# Fitting a nanobody to a plasmid stabilization protein

The target, a plasmid stabilization protein from Pseudomonadota, presents a mostly helical site where charged side chains lie beside aromatic and aliphatic ones. The chemical problem is to cover the nonpolar surface without stripping water from charges that are then left unpaired. All structures and binding outcomes here are computational predictions, and none is measured.

Target sequence: MARIELAPEVFDDFDRFFDHIAQHDPGAAPERIGEILEAFKILTHSPLIGRPVQGGKRELVIGRATRGYVALYHYLAAIDTVFVLAVRSQREADFKRLP

Starting nanobody: EVQLVESGGGLVQPGGSLRLSCAASGFTFSDYNMYWVRQAPGKGLEWVATIFSGGDIIYYVDSVKGRFTISRDNAKKSLYLQMNSLRAEDTAVYYCARRVWDIGPGPTIKLSFAYRGQGTLVTVSS

Structure prediction before any mutation:
């Protein structure tokens, strides 16, 4: 099964999501971050499931509608490792940075 | 070693103002998002405000929005909280903090404010 590695900058994405939710519902914020991490488990079994995008990267859609997220990742088959590079909410126009 | 030292607390009447300061040392301050959290007597920690490392992204809990302003000066390694229109419910020890994401084995995640100072007491009373 593939390993999952998170880029350090993903923690800024988590901070952004947490703080956005916590403004109105502090109790819900940890649960939503947990849902994102739970969704990453699919990549351990099916690292190529995400939609191919530019630069050999892929996108994983997590959840639905305005409460969903998109993870940008790269799978390196030689070391059987998924690198999660960025996460955005579905309401964001683009990723906050391009790894 | 990470050090955060809060100051500027005191006794004020309802409707009054205070400005809190936090001096940071022992880490590259400009690389980190910074937080104000508070603890009322007998209560747990409550997140109050966030300012991202570049100073351009700011969040507040709804109960203080419009009354409190968080700011930072990366050159001076300092974090600030301007508190206006203070209410009795704002009475608390205020802490300057860094957030820590502790992602353990598997999908477990733990959020904490493990890096915080000793706090500064704000009392809002008639």
């Amino acid at each position: 099964m593939a390993r999952i590695e998170l880029a350090p900058e993903v923690f800024d994405d988590f901070d952004r999501f947490f703080d956005h939710i916590a403004q109105h519902d502090p109790g819900a914020a940890p649960e939503r971050i947990g849902e994102i991490l739970e969704a990453f488990k699919i990549l351990t079994h099916s690292p190529l499931i995400g939609r191919p995008v530019q630069g050999g990267k892929r996108e994983l859609v997590i959840g639905r509608a305005t409460r969903g997220y998109v993870a940008l990742y790269h799978y390196l088959a030689a070391i059987d490792t998924v690198f999660v590079l960025a996460v955005r909410s579905q309401r964001e126009a683009d990723f906050k940075r391009l790894p | 070693e990470v050090q955060l030292v809060e100051s500027g607390g005191g006794l004020v009447q309802p409707g009054g103002s205070l400005r809190l300061s936090c001096a940071a040392s022992g880490f590259t301050f400009s690389d980190y998002n910074m937080y104000w959290v508070r603890q009322a007597p007998g209560k747990g920690l409550e997140w109050v405000a966030t300012i991202f490392s570049g100073g351009d992204i700011i969040y507040y809990v709804d109960s203080v929005k419009g009354r409190f302003t968080i700011s930072r000066d990366n050159a001076k390694k300092s974090l600030y909280l301007q508190m206006n229109s203070l209410r009795a419910e704002d009475t608390a020890v205020y802490y300057c903090a860094r957030r820590v994401w502790d992602i353990g084995p598997g999908p477990t995640i733990k959020l904490s404010f493990a890096y915080r100072g000793q706090g500064t007491l704000v009392t809002v009373s008639s």

Numbering is sequential along each chain and follows no antibody scheme. Every substitution is in the binder, and each mutant is compared with the working design, the best sequence up to that point.

## 1. Y59A

The Y59A mutant is predicted to associate with the target less readily than the starting nanobody. It removes an aromatic ring from CDR2, but neither sequence has a reliable pose, so no contact explains the loss. The start remains the working design.

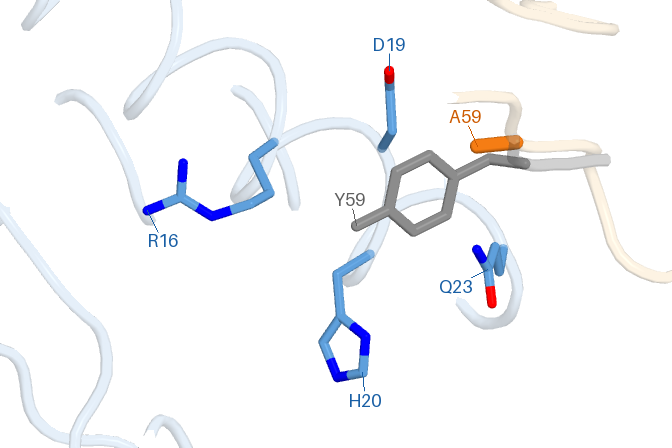
Y59A near target R16, D19, H20 and Q23, with the old side chain gray, the new one orange and target residues blue. Here and below, any dashes link polar atoms that lie close in one sampled model; the description keeps to bonds found in a majority of the models.

## 2. N33L

For N33L, predicted affinity is lower than the working design's. A polar CDR1 amide becomes a hydrocarbon, but with both poses uncertain the cause stays open. N33 is kept.

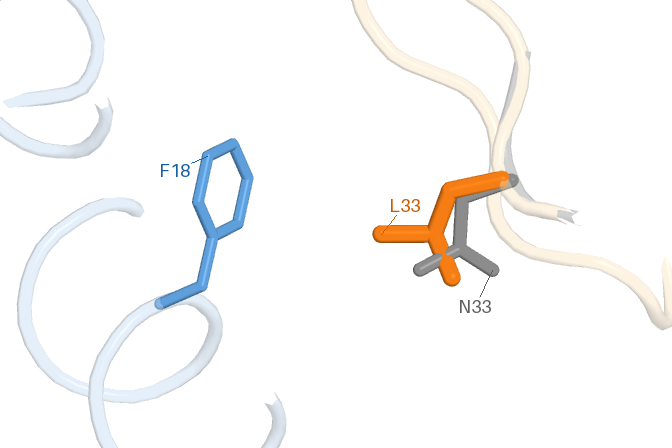
N33L near target F18, with the old binder laid onto the new pose.

## 3. P107L

Consider P107L, which is expected to improve binding. The nanobody now takes a defined pose, with L107 in CDR3 against target I4, F40 and K41. Leucine may help by reaching this nonpolar surface, by lifting proline's backbone constraint, or both. This becomes the working design.

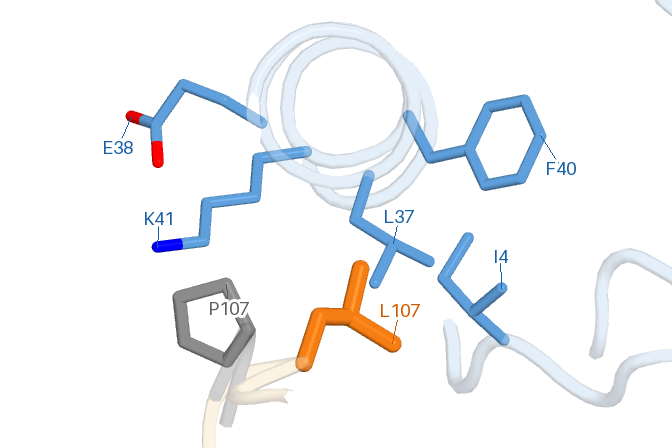
P107L among target I4, L37, F40 and K41.

## 4. F52Y + W101L

In F52Y + W101L, the binder's modelled hold is much weaker. Beforehand, F52 in CDR2 rests on target D12, D15 and R16, while W101 in CDR3 covers target F11, F14, F18 and I33 and hydrogen-bonds to D15. The mutant has no dependable pose, and neither substitution can be blamed alone. Both are dropped.

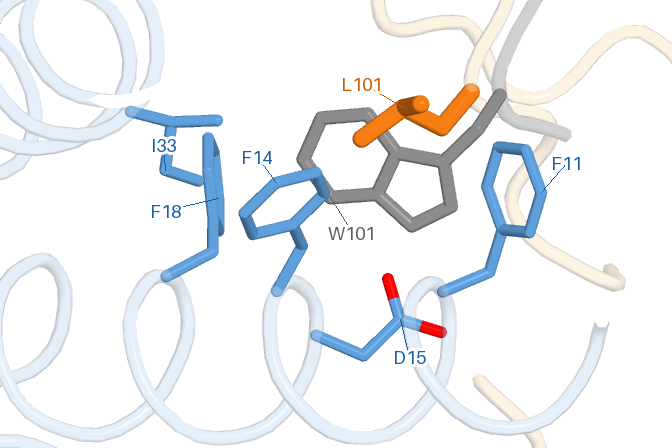
W101L among target F11, F14, D15, F18 and I33.

## 5. R99I

R99I is computed to bind far less tightly than the working design. R99 in CDR3 forms salt bridges with target D15 and D19 and lies against F18. Isoleucine cannot pair with either carboxylate, which probably explains why the pose becomes uncertain. R99 stays.

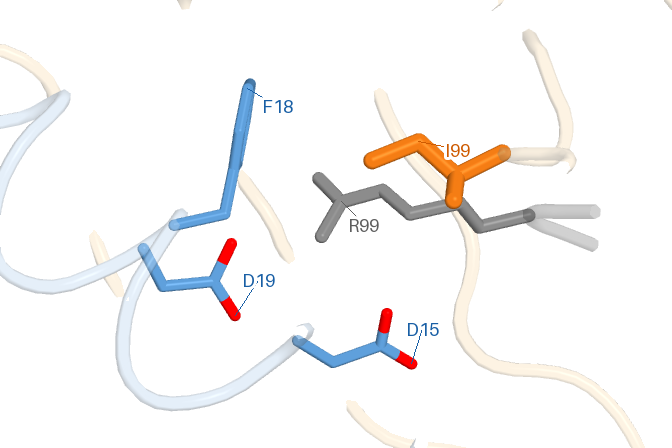
R99I beside target D15, F18 and D19.

## 6. R99E + L107I

R99E + L107I is predicted to associate far less readily, and is set aside. No clear pose remains. Glutamate would face target D15 and D19 with a like charge, a plausible cause, although reshaping binder residue 107 beside target F40 may contribute.

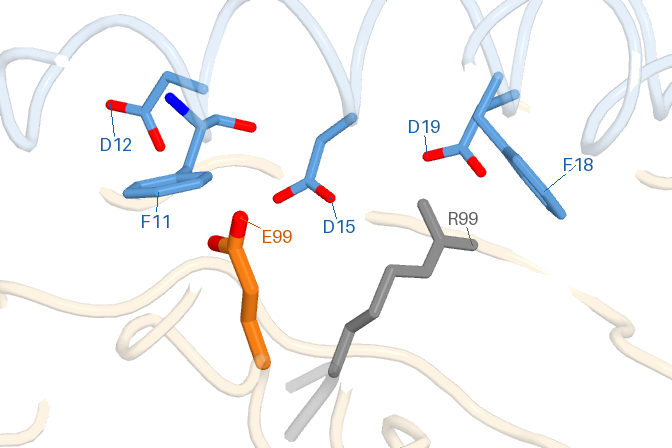
R99E near target D12, D15 and D19, with the mutant laid onto the earlier design's pose.

## 7. T50H + W101H

For T50H + W101H, computed affinity is much lower. T50 in CDR2 hydrogen-bonds to target D19, where histidine may be too bulky, and H101 offers the target's phenylalanines less surface than tryptophan. The mutant cannot be placed reliably, and the two effects cannot be separated. Neither substitution is kept.

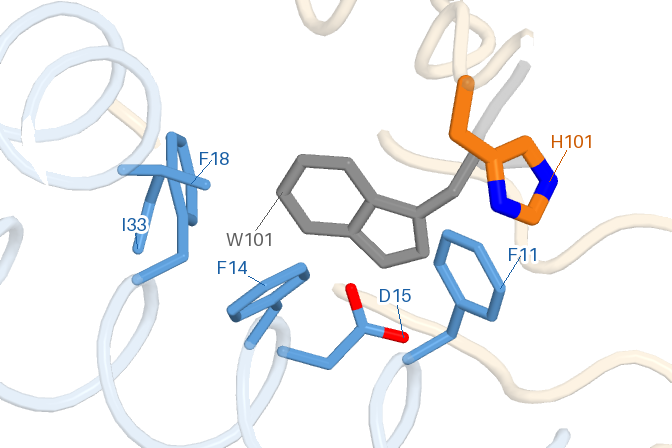
W101H among target F11, F14, D15, F18 and I33.

## 8. T50Q + R99W

Consider T50Q + R99W, which is expected to worsen binding greatly. Two partners of target D19 change together, and the pose is no longer defined. Losing arginine's charge is a likely factor, as in the other R99 mutants. The working design stands.

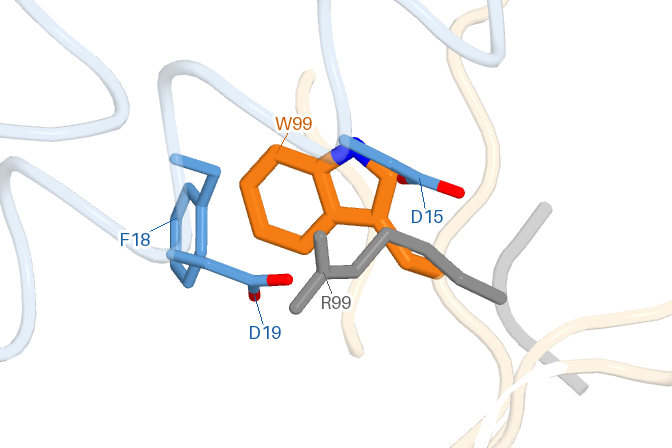
R99W beside target D15, F18 and D19.

## 9. L111V

In L111V, the modelled hold is much stronger, and the substitution is carried forward. Both side chains at this CDR3 position touch target F18. Binder Y35 gains a hydrogen bond to target D19, while binder W101 and I103 lose packing on target D15 and L37, respectively. The smaller valine may let the loop settle better, but these contacts hardly explain so large a gain.

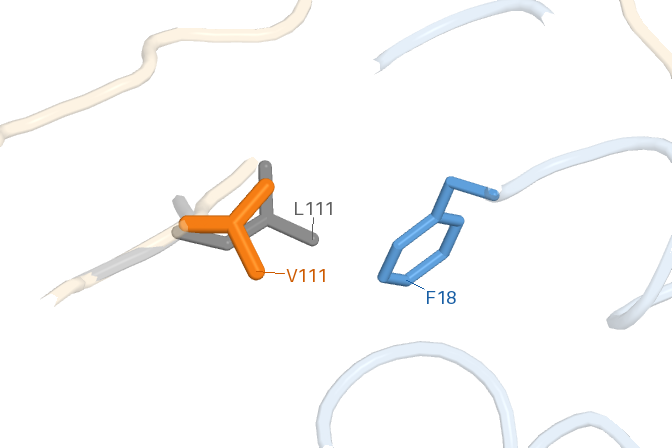
L111V against target F18.

## 10. L107V + V111L

L107V + V111L is predicted to associate far less readily. V107 misses target L37, which L107 reaches in the working design. Hydrogen bonds from binder Y35 to target D19 and from the binder's G106 backbone to target K41 also disappear. Undoing L111V could account for much of the drop, so the cost of V107 is unclear. Both are dropped.

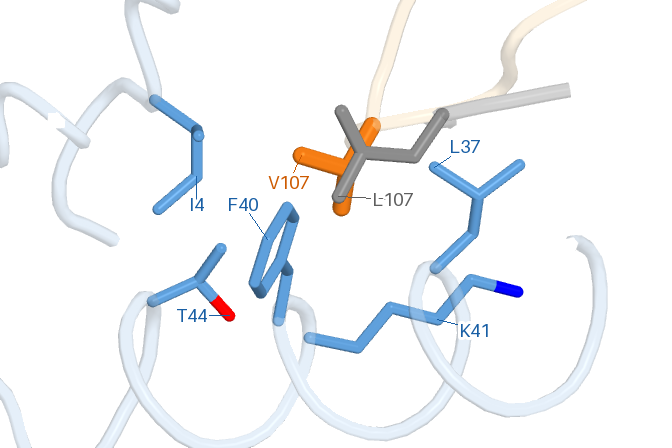
L107V among target I4, L37, F40 and K41.

## 11. Y35F

For Y35F, predicted affinity is similar. Without its hydroxyl, this CDR1 residue loses hydrogen bonds to target D15 and D19 and only grazes them. Binder I103 and I109 gain contacts with target L6 and F14, respectively. Either these compensate or the hydrogen bonds add little. Y35 stays.

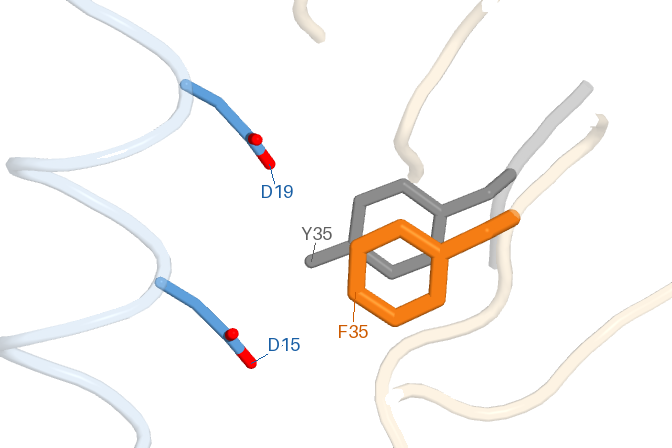
Y35F beside target D15 and D19.

## 12. L107G + I109L

Consider L107G + I109L, which is expected to worsen binding. Glycine gives up target I4, F40 and K41 and scarcely reaches L37, and binder G106 loses its backbone hydrogen bond. In CDR3, residue 109 keeps its contacts with target I33 and L37, so position 107 seems the likelier cause. Neither is kept.

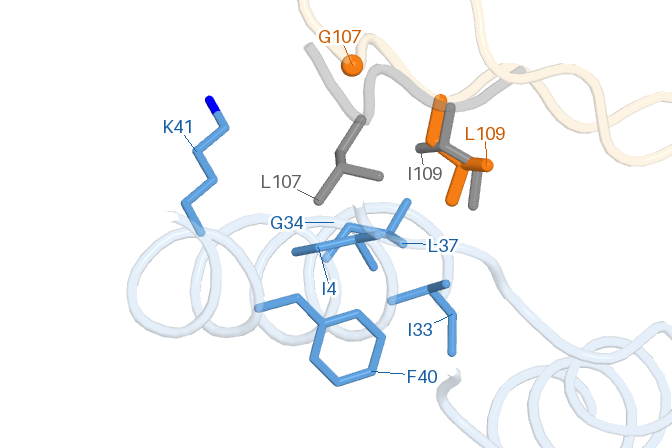
L107G and I109L near target I4, I33, L37, F40 and K41.

## 13. T50Y

In T50Y, the modelled hold is much weaker. Threonine sits against target D19 and hydrogen-bonds to it, whereas tyrosine yields no trustworthy pose. Crowding is a reasonable inference, consistent with the mutants carrying histidine and glutamine here. T50 stays.

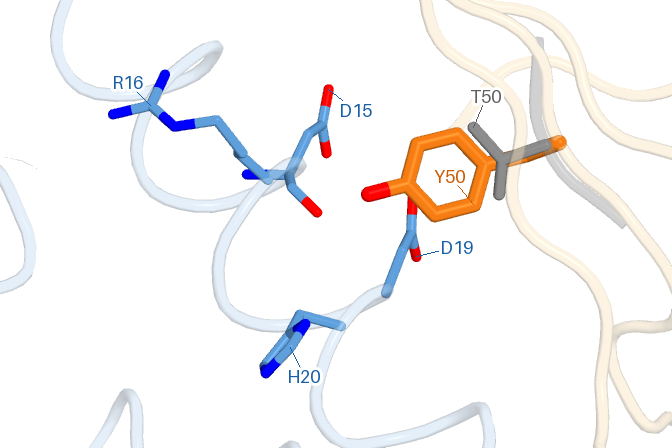
T50Y near target D15, R16, D19 and H20, with the mutant laid onto the earlier design's pose.

## 14. S53K + I109F

S53K + I109F is computed to bind more tightly and becomes the working design. S53 in CDR2 has no stable partner, whereas K53 forms a salt bridge with target D12. F109 keeps target I33 and L37 and adds P30 and G34, spreading along the helix where glycine leaves room. Binder I103 also reaches target L6. This pair alone cannot show which substitution matters.

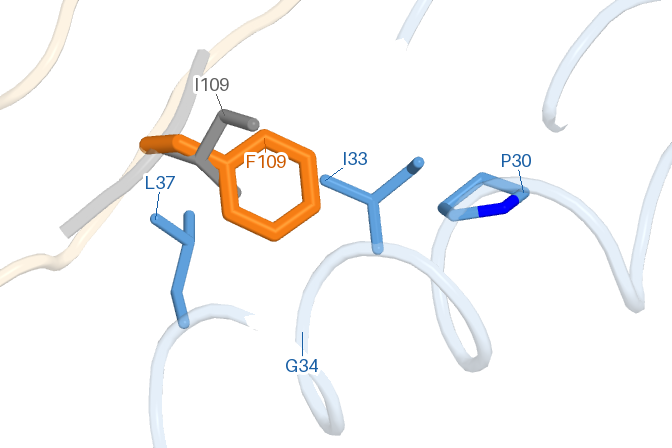
I109F against target P30, I33, G34 and L37.

## 15. Y59L

Y59L is predicted to associate about as readily as the working design. Leucine loses target R16 but still covers D19, H20 and Q23. Given the earlier alanine result, bulk may matter more here than aromaticity. Y59 is retained.

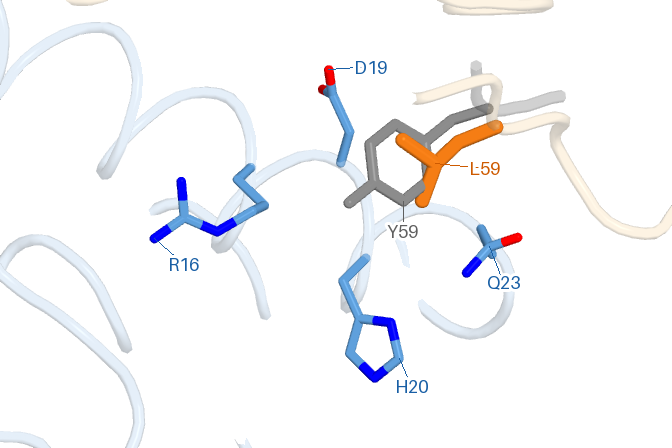
Y59L beside target R16, D19, H20 and Q23.

## 16. N33R

For N33R, computed affinity is much lower. Asparagine hydrogen-bonds to target D12 and D15. Arginine trades these for a salt bridge with target D19, but approaches the positive target R16 and disturbs contacts made by binder Y35, W47 and F52. Repulsion and crowding probably outweigh the new ion pair. N33 stays.

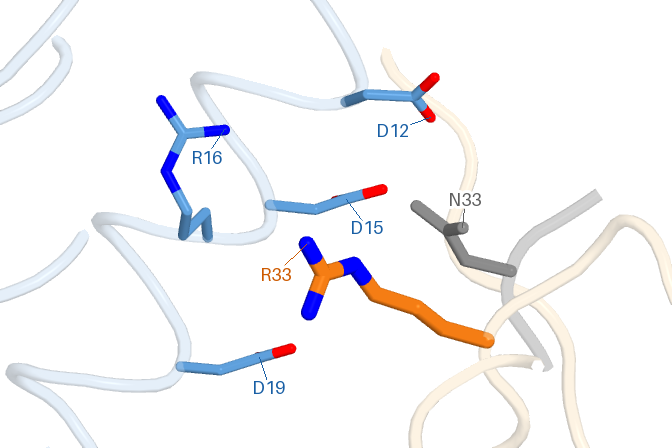
N33R among target D12, D15, R16 and D19.

## 17. K53G

Consider K53G, which is expected to leave binding about the same. The salt bridge to target D12 vanishes at little cost, suggesting that F109 supplies most of the gain in S53K + I109F. K53 remains.

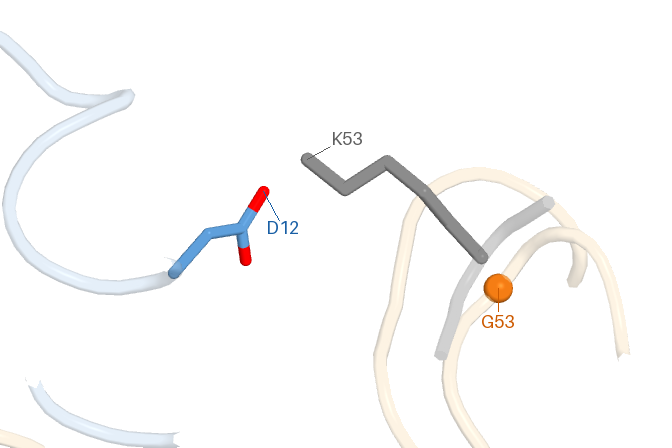
K53G beside target D12.

## 18. L107K + F109M

In L107K + F109M, the modelled hold is weaker. L107 lies on target L37, F40 and K41, whereas lysine finds no lasting contact, perhaps because its charge suits neither the hydrocarbons nor the target's lysine. M109 loses target G34, and binder G106 loses its backbone hydrogen bond. Either substitution may contribute, and both are dropped.

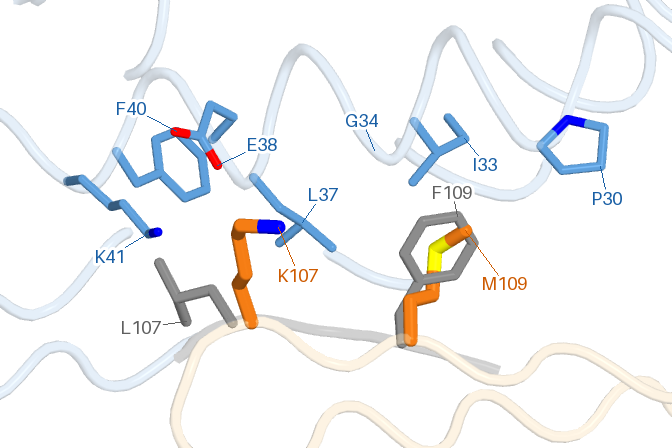
L107K and F109M near target P30, I33, G34, L37, F40 and K41.

## What the target asks of a binder

The best design carries S53K + P107L + I109F + L111V. It has a confidently modelled interface and is predicted to bind far better than the start.

Final sequence: EVQLVESGGGLVQPGGSLRLSCAASGFTFSDYNMYWVRQAPGKGLEWVATIFKGGDIIYYVDSVKGRFTISRDNAKKSLYLQMNSLRAEDTAVYYCARRVWDIGPGLTFKVSFAYRGQGTLVTVSS

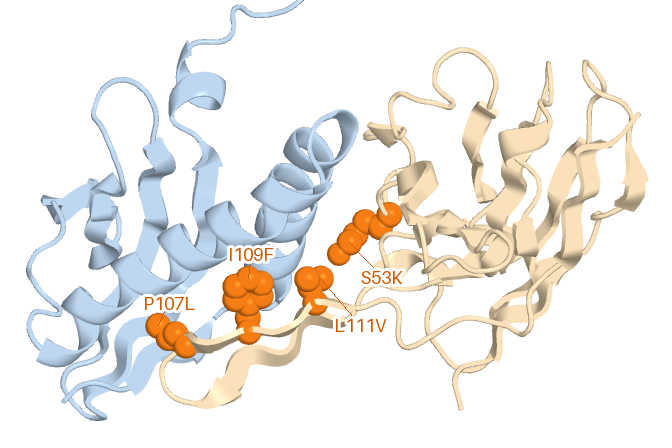
The final complex, with the target pale blue, the binder pale orange and side chains that differ from the start as orange spheres.

Around target D12, D15 and D19, the predictions favor arginine at binder position 99, supported by compact hydrogen-bonding residues, N33 and T50. Placement appears to matter more than total positive charge, since arginine at 33 is strongly disfavored and lysine at 53 is dispensable. Binder position 35 tolerates phenylalanine, and 59 tolerates leucine.

Over the nonpolar surface, the predictions favor CDR3 side chains sized to each patch: leucine at 107 against target L37 and F40, valine at 111 against target F18, and probably phenylalanine at 109 over target P30, I33 and G34. Binder W101 spans target F11, F14 and F18 and looks worth preserving, although it is only ever replaced alongside another substitution.

In the binder, the predictions argue against losing the positive charge at 99, enlarging 33, 50 or 111, and placing proline, or probably glycine or lysine, at 107.